The starting design was a nanobody directed at a putative Se/S carrier protein-like domain-containing protein from Eubacterium. All structures were modeled, and every statement about binding is a prediction drawn from the modeled interface, not a measurement.

Target sequence: MRDSDYGIIAFENTHSAMTAERVLTGLLDFILMPTPREIAAGCGIAMRLSLEAVPEALAQLDTAGFDSSLRQAYRIITDDGAPRAEALPG

Starting nanobody: DVQLVESGGGLVHPGGSLRLSCAASGRTSSIFAMGWFRQAPGKDREFVAAINLILGSTYYADSVQGRFTISRDNDKNSVYLQMNSLKPEDTAVYYCAAALVMYSKYRPEDVDYWGRGTQVTVSS

Here is the predicted structure of the unmutated complex.
Amino acid sequence: MRDSDYGIIAFENTHSAMTAERVLTGLLDFILMPTPREIAAGCGIAMRLSLEAVPEALAQLDTAGFDSSLRQAYRIITDDGAPRAEALPG
Amino acid sequence: DVQLVESGGGLVHPGGSLRLSCAASGRTSSIFAMGWFRQAPGKDREFVAAINLILGSTYYADSVQGRFTISRDNDKNSVYLQMNSLKPEDTAVYYCAAALVMYSKYRPEDVDYWGRGTQVTVSS
């Protein structure tokens, strides 16, 4: 794991992205942004977090009843060349 | 670059209303969120309201919730702040703000572009 790596949660649709924003606001620090080009799926809106915060974010979404089929977490690996995405379990 | 031009400020009595406008021009296609901050004399610039231009969601500081409404006109790259039930403590210079991403905390240092500001004065 590199210090410059970060987490991304991608969403299937804009409604699911809005729901995740509402659940996590006030609980975790995040950035809403256009989905990185390294990620080919989702609705074009992504949530960026520190890599370390991703497990807690997913746990909070699960606790709120968020449908896990509507989101996918990634590690963005920023070494050496162009950024690349690695899917994370959860 | 992006340029932001505010209008609609002025003097109003307590309980009155004003509508602020902010027009964005230049390289506006990359703007993810727009909003308003304000700064009273001797105070730090503080968040007022924001709108996510992609999701359409709106956000308000506690001090203005229920009294102010932010809205947008995507065709004209403009956002508006309808300010109702104005109080003397709302007196400030109001700044339009634009950002390329939207942080979950609404800090001035995370804003990418600022307007020049428009004065709002609420006084008897």

Residues are numbered sequentially along each chain, not by an antibody scheme. CDR3 lay along a target strand, with M102 and S104 forming main-chain hydrogen bonds to target L32 and F30. Alongside them, V101 contacted target I31 and M33, Y103 rested against target I31, and K105 formed a salt bridge with target D29. From CDR1, F32 covered target L32, M33, P34 and I45. In CDR2, I54 and L55 met target I45, L55 also reached the helical target residues T14 and M18, and Y59 hydrogen-bonded to target E21. This design was the first template, the running best against which variants were compared.

## Variant 1: V101G/P108A

With V101G/P108A, predicted affinity fell. Binder V101 had lain against target I31 and M33, whereas P108 had no stable contact, and the variant could not be placed reliably. Both edits could loosen CDR3, but their effects were not separated.

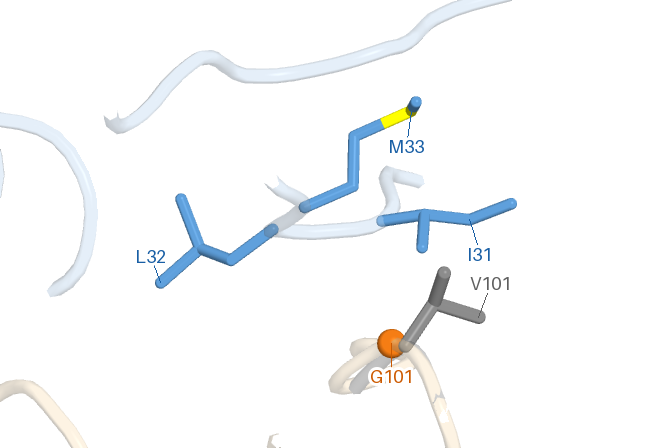
V101G beside target I31, L32 and M33, with the old side chain in gray, the new in orange and target residues in blue. Each close-up shows one of several predicted models, with close polar atoms joined by dashes; only those that persist from model to model count as bonds in the text.

## Variant 2: F32Q

F32Q lowered predicted affinity sharply. The CDR1 ring had covered target L32, M33, P34 and I45, and no dependable pose remained without it. A polar amide is probably a poor match for this hydrophobic patch.

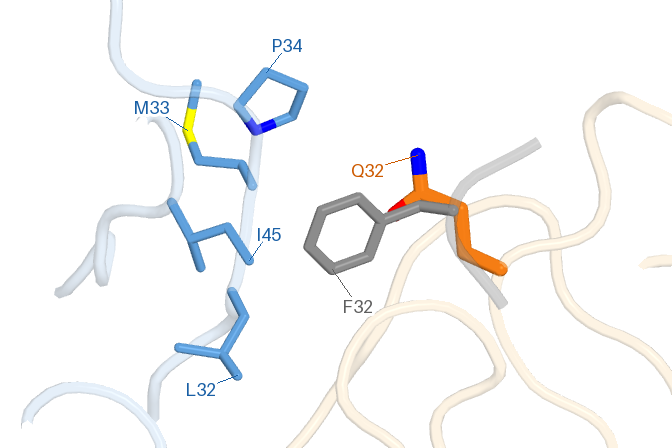
F32Q with target L32, M33, P34 and I45.

## Variant 3: Y103E

A large fall in predicted affinity followed Y103E. The CDR3 tyrosine had rested on target I31, while the glutamate variant had no well-defined binding mode. Placing a charge against a nonpolar side chain may have been costly.

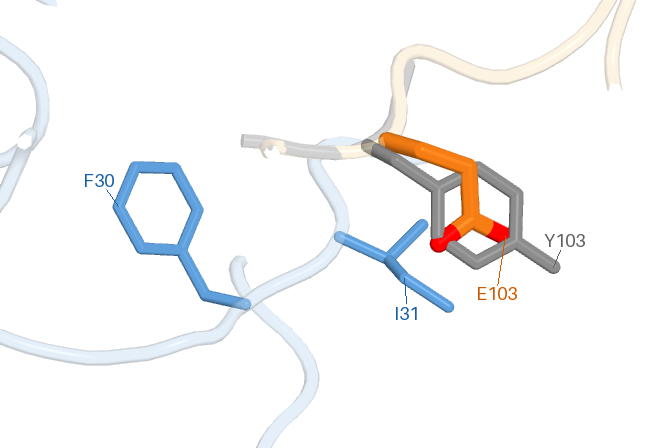
Y103E near target F30 and I31.

## Variant 4: Y103W/K105N

For Y103W/K105N, predicted affinity fell steeply. The edits enlarged the ring beside target I31 and removed the charge that paired with target D29. Either could account for the uncertain placement of the resulting nanobody.

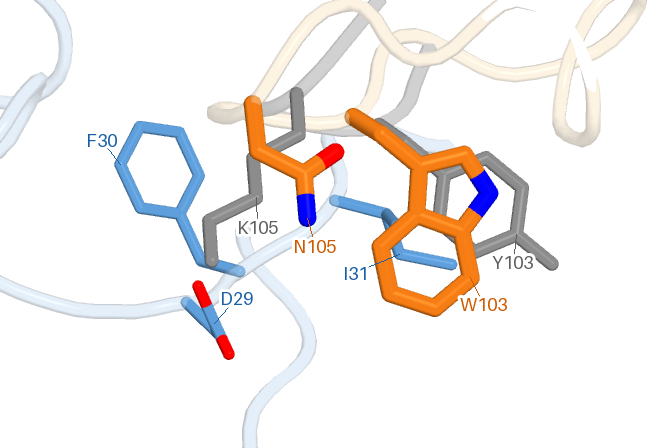
Y103W/K105N with target D29, F30 and I31.

## Variant 5: Y103I

Y103I reduced predicted affinity greatly and left no reliable pose. Isoleucine is nonpolar, so hydrophobicity alone was apparently insufficient beside target I31. The shape of the tyrosine, or its support of CDR3, may have mattered.

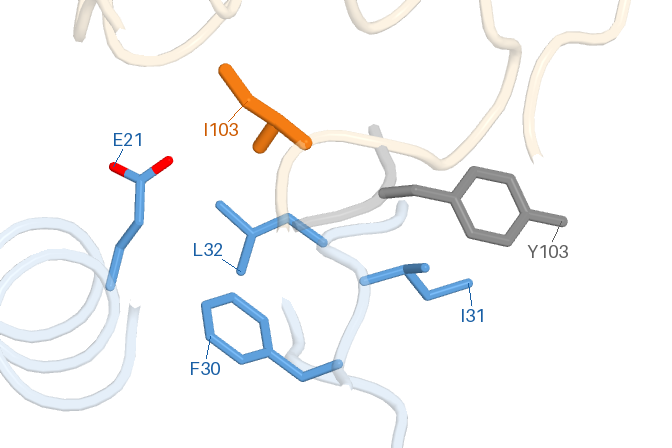
Y103I with target E21, F30, I31 and L32.

## Variant 6: S104I

On introducing S104I, predicted affinity dropped markedly. The binder's serine had bonded to the backbone of target F30 through both its main chain and its hydroxyl. Isoleucine lacks that hydroxyl and may crowd the paired strands, and the complex was no longer well defined.

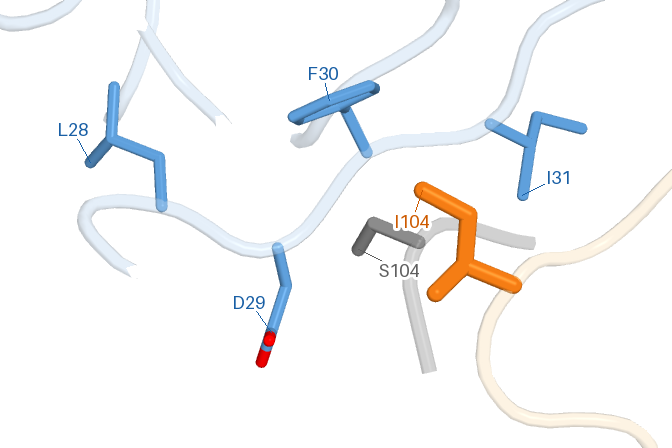
S104I beside target L28, D29, F30 and I31.

## Variant 7: Y106W

Y106W raised predicted affinity and was carried into the template. Neither residue at this CDR3 position contacted the target consistently, suggesting an indirect effect. Elsewhere, binder S57 gained a hydrogen bond to target E21 and Y59 reached target T25, while F32 lost target I45 and L55 lost target T14.

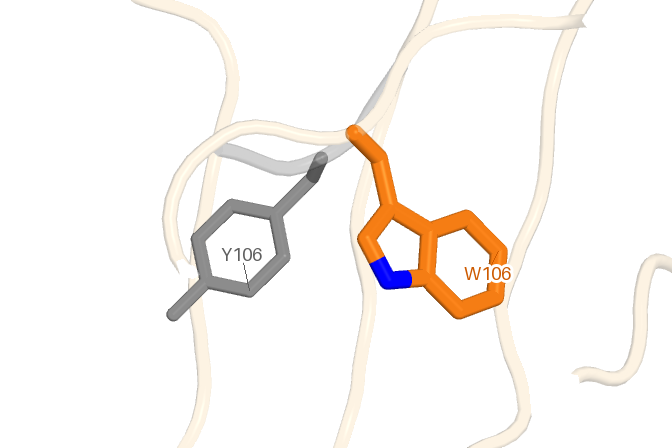
Y106W, with no target residue close enough to be drawn.

## Variant 8: I54F

Predicted affinity fell with I54F. The CDR2 isoleucine had sat against target I45, which the phenylalanine only grazed, although binder F32 regained that contact. The larger ring seemed to fit this spot less well.

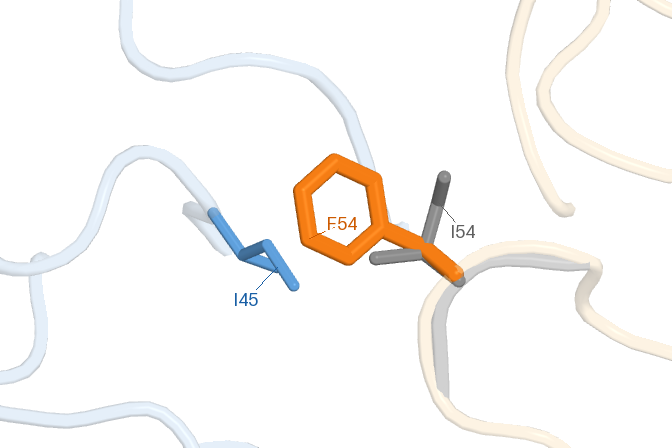
I54F next to target I45.

## Variant 9: S104R

S104R brought a steep fall in predicted affinity, and no credible pose was found. Despite the nearby acidic target D29, arginine did not substitute for serine, again suggesting that a small hydrogen-bonding side chain suits the backbone at target F30.

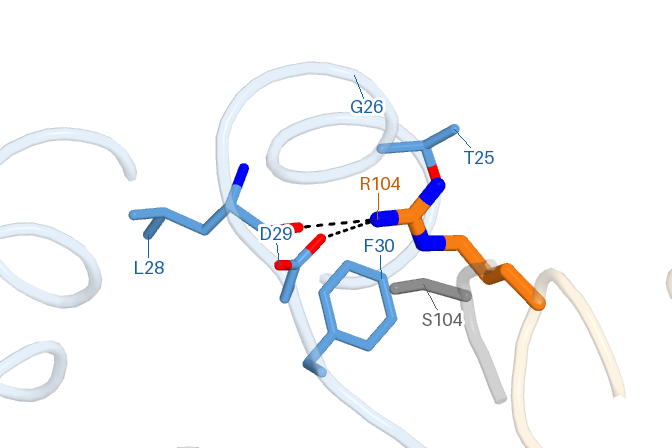
S104R with target T25, G26, L28, D29 and F30.

## Variant 10: L55F/K105R

With L55F/K105R, predicted affinity rose, and both edits joined the template. Leucine had contacted target M18 and I45; phenylalanine added target T14, A17 and L32, spanning helix and strand. R105 kept the salt bridge to target D29. Binder N52 gained a hydrogen bond to target E21, and F32 regained target I45 as I54 lost it. Fuller nonpolar packing is a plausible explanation, but neither edit was tested alone.

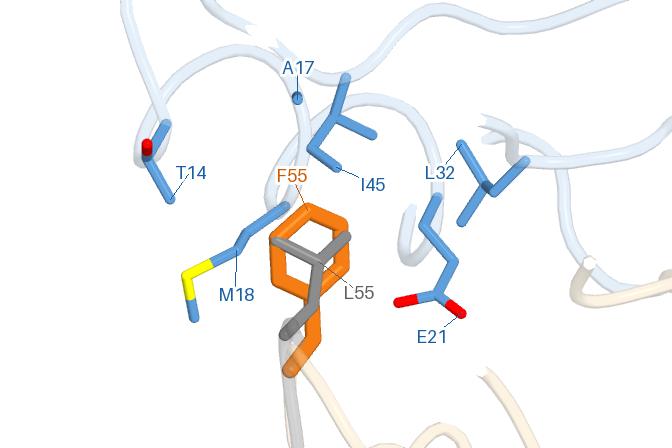
L55F among target T14, A17, M18, E21, L32 and I45.

## Variant 11: F55M/S104L

F55M/S104L lowered predicted affinity substantially and gave no trustworthy pose. It removed both the ring between the target's helix and strand and the hydroxyl bonded to target F30. Earlier replacements of binder S104 suggest that S104L could have been sufficient, leaving the effect of methionine unknown.

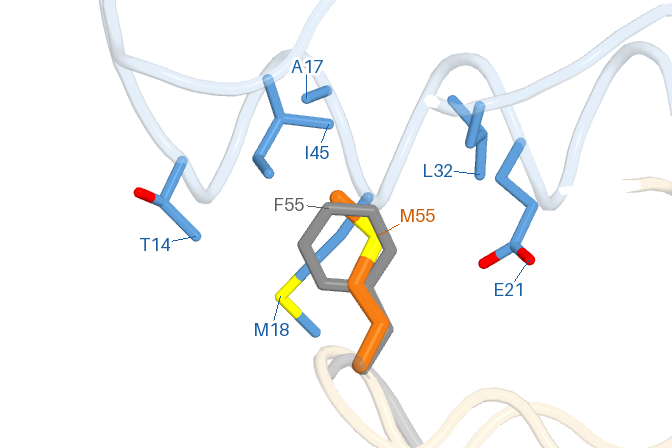
F55M, laid onto the earlier design's pose, with target T14, A17, M18, E21, L32 and I45.

## Variant 12: V101G

When V101G was made alone, predicted affinity fell. Valine's packing against target I31 and M33 gave way to marginal contact with target I31 and L32. Binder S104 gained a hydrogen bond to the backbone of target L28, which apparently did not compensate in this template.

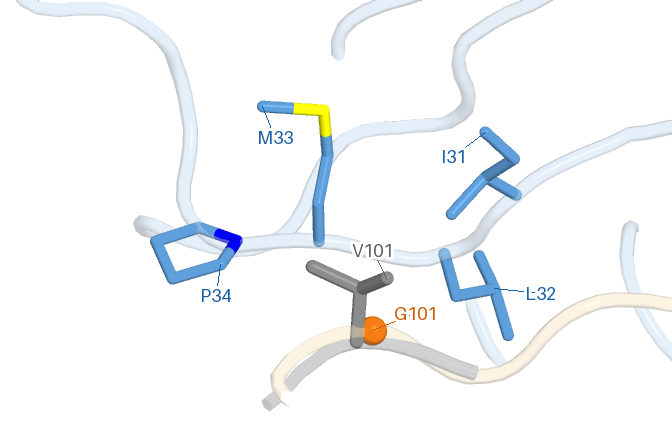
V101G with target I31, L32, M33 and P34.

## Variant 13: F32L

F32L reduced predicted affinity. The binder's leucine retained target M33 and P34 but no longer reached target L32 or I45. It was tolerated better than glutamine had been, consistent with a patch that prefers a broad hydrophobic side chain.

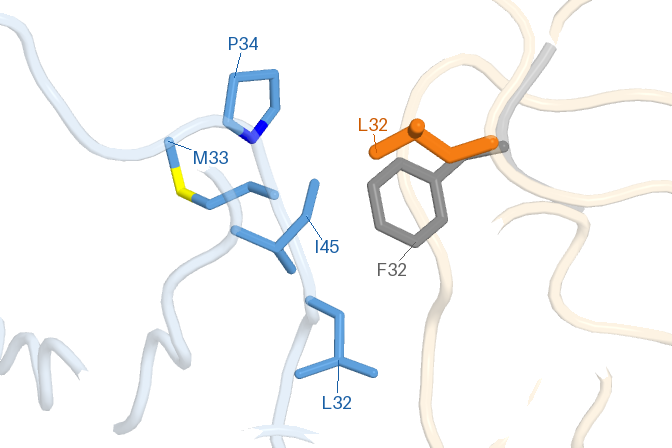
F32L against target L32, M33, P34 and I45.

## Variant 14: F55R

After F55R, predicted affinity fell sharply, and the nanobody's placement became uncertain. The ring had been surrounded by target T14, A17, M18, L32 and I45. This largely nonpolar site probably accommodates a charge poorly, even with target E21 nearby.

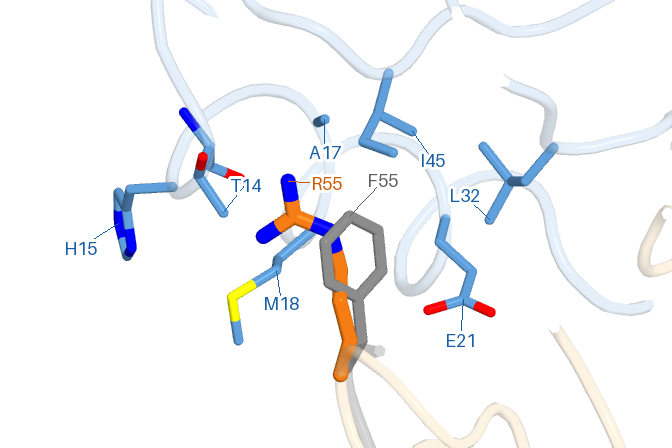
F55R, laid onto the earlier design's pose, with target T14, H15, A17, M18, E21, L32 and I45.

## Variant 15: Y59T

Y59T left predicted affinity essentially unchanged and was not retained. Threonine lost the tyrosine's hydrogen bond to target E21 and its packing with target E21 and T25. Meanwhile, binder F55 reached target E21 and S104 bonded to the backbone of target L28, perhaps offsetting those losses.

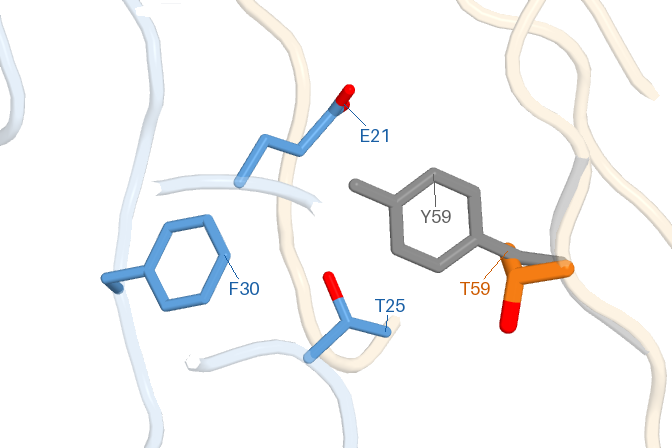
Y59T near target E21, T25 and F30.

## Variant 16: Y103T

A steep decline in predicted affinity accompanied Y103T, with no reliable pose. Threonine keeps a hydroxyl but lacks the ring that lay against target I31. Together with the earlier substitutions, this suggested a specific need for tyrosine's size and shape.

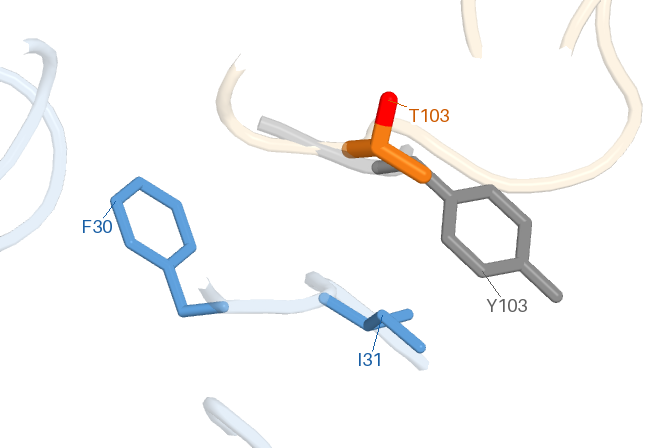
Y103T beside target F30 and I31.

## Variant 17: Y59I

Predicted affinity rose with Y59I, which entered the template. Isoleucine gave up the hydrogen bond to target E21 and only brushed target T25. As with threonine, binder F55 gained target E21 and S104 bonded to the backbone of target L28. The contacts therefore do not explain why isoleucine fared better.

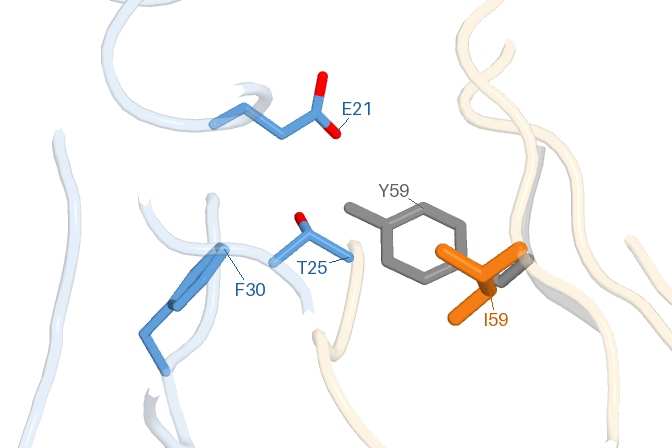
Y59I near target E21, T25 and F30.

## Variant 18: V101G

On the template carrying Y59I, V101G raised predicted affinity and was kept. Glycine again traded packing against target I31 and M33 for faint contact with target I31 and L32. Binder I59 now settled against target T25, while F55 lost target E21. Only position 59 differed from the background of variant 12, suggesting that the two sites were coupled, perhaps through a small shift in pose.

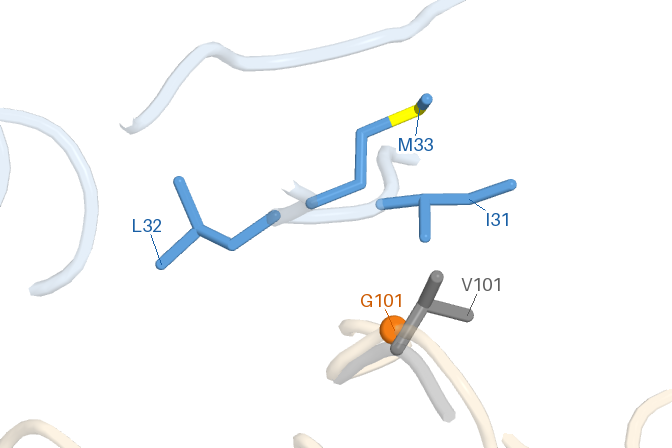
V101G with target I31, L32 and M33.

## Variant 19: F55Y/G101F

F55Y/G101F lowered predicted affinity. Binder Y55 gained a hydrogen bond to target E21 but lost target A17 and L32. F101 contacted target I31, M33 and P34, and M102 added packing with target L32. However, binder F32 lost target I45 and N52 lost its bond to target E21. The added bulk may have displaced useful contacts, though neither edit can be singled out.

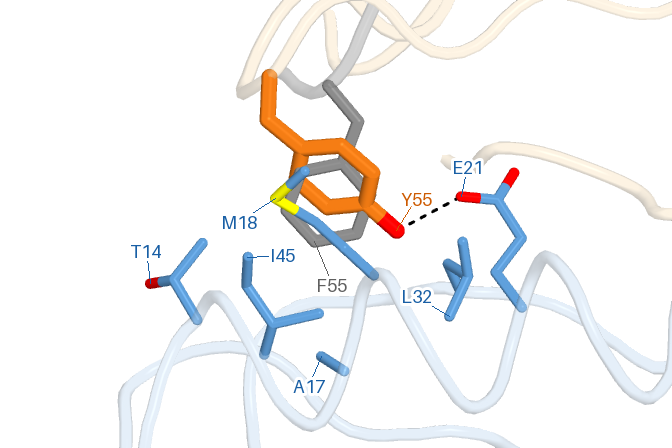
F55Y with target T14, A17, M18, E21, L32 and I45.

## Final design and target preferences

The best design was variant 18, carrying L55F/Y59I/V101G/K105R/Y106W. Its interface was modeled with confidence, and its predicted affinity was far above that of the start.

Final nanobody: DVQLVESGGGLVHPGGSLRLSCAASGRTSSIFAMGWFRQAPGKDREFVAAINLIFGSTIYADSVQGRFTISRDNDKNSVYLQMNSLKPEDTAVYYCAAALGMYSRWRPEDVDYWGRGTQVTVSS

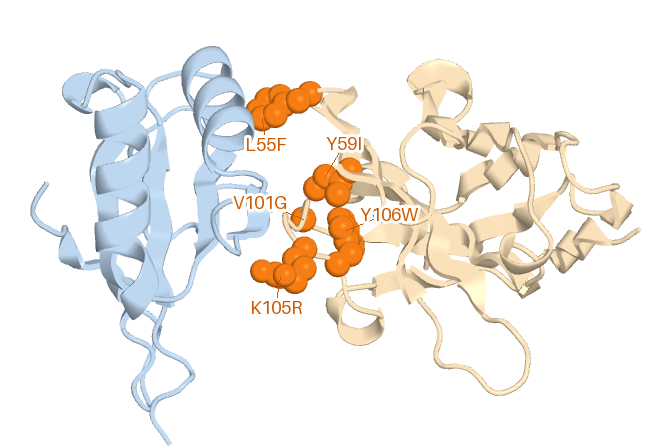
The final complex, with the target in pale blue, the binder in pale orange and side chains that differ from the start as orange spheres.

The predictions favored a CDR3 paired with the target strand through the main chain of binder M102 and S104. They favored serine at 104 for bonding to the backbone of target L28 and F30, tyrosine at 103 against target I31, and a basic residue at 105 opposite target D29. Phenylalanines at binder 32 and 55 suited the nonpolar surface from target M33 and P34 across L32 and I45 to the helix at T14, A17 and M18. Small polar N52 and S57 supplied the hydrogen bonds to target E21, and isoleucine was preferred at binder 59 beside target T25. Tryptophan at 106 appeared to help indirectly, while glycine at 101 helped only once I59 was present.

The predictions disfavored every tested replacement of binder Y103, bulky residues at 104, a charge at 55, a smaller or polar residue at 32, and phenylalanine at 54.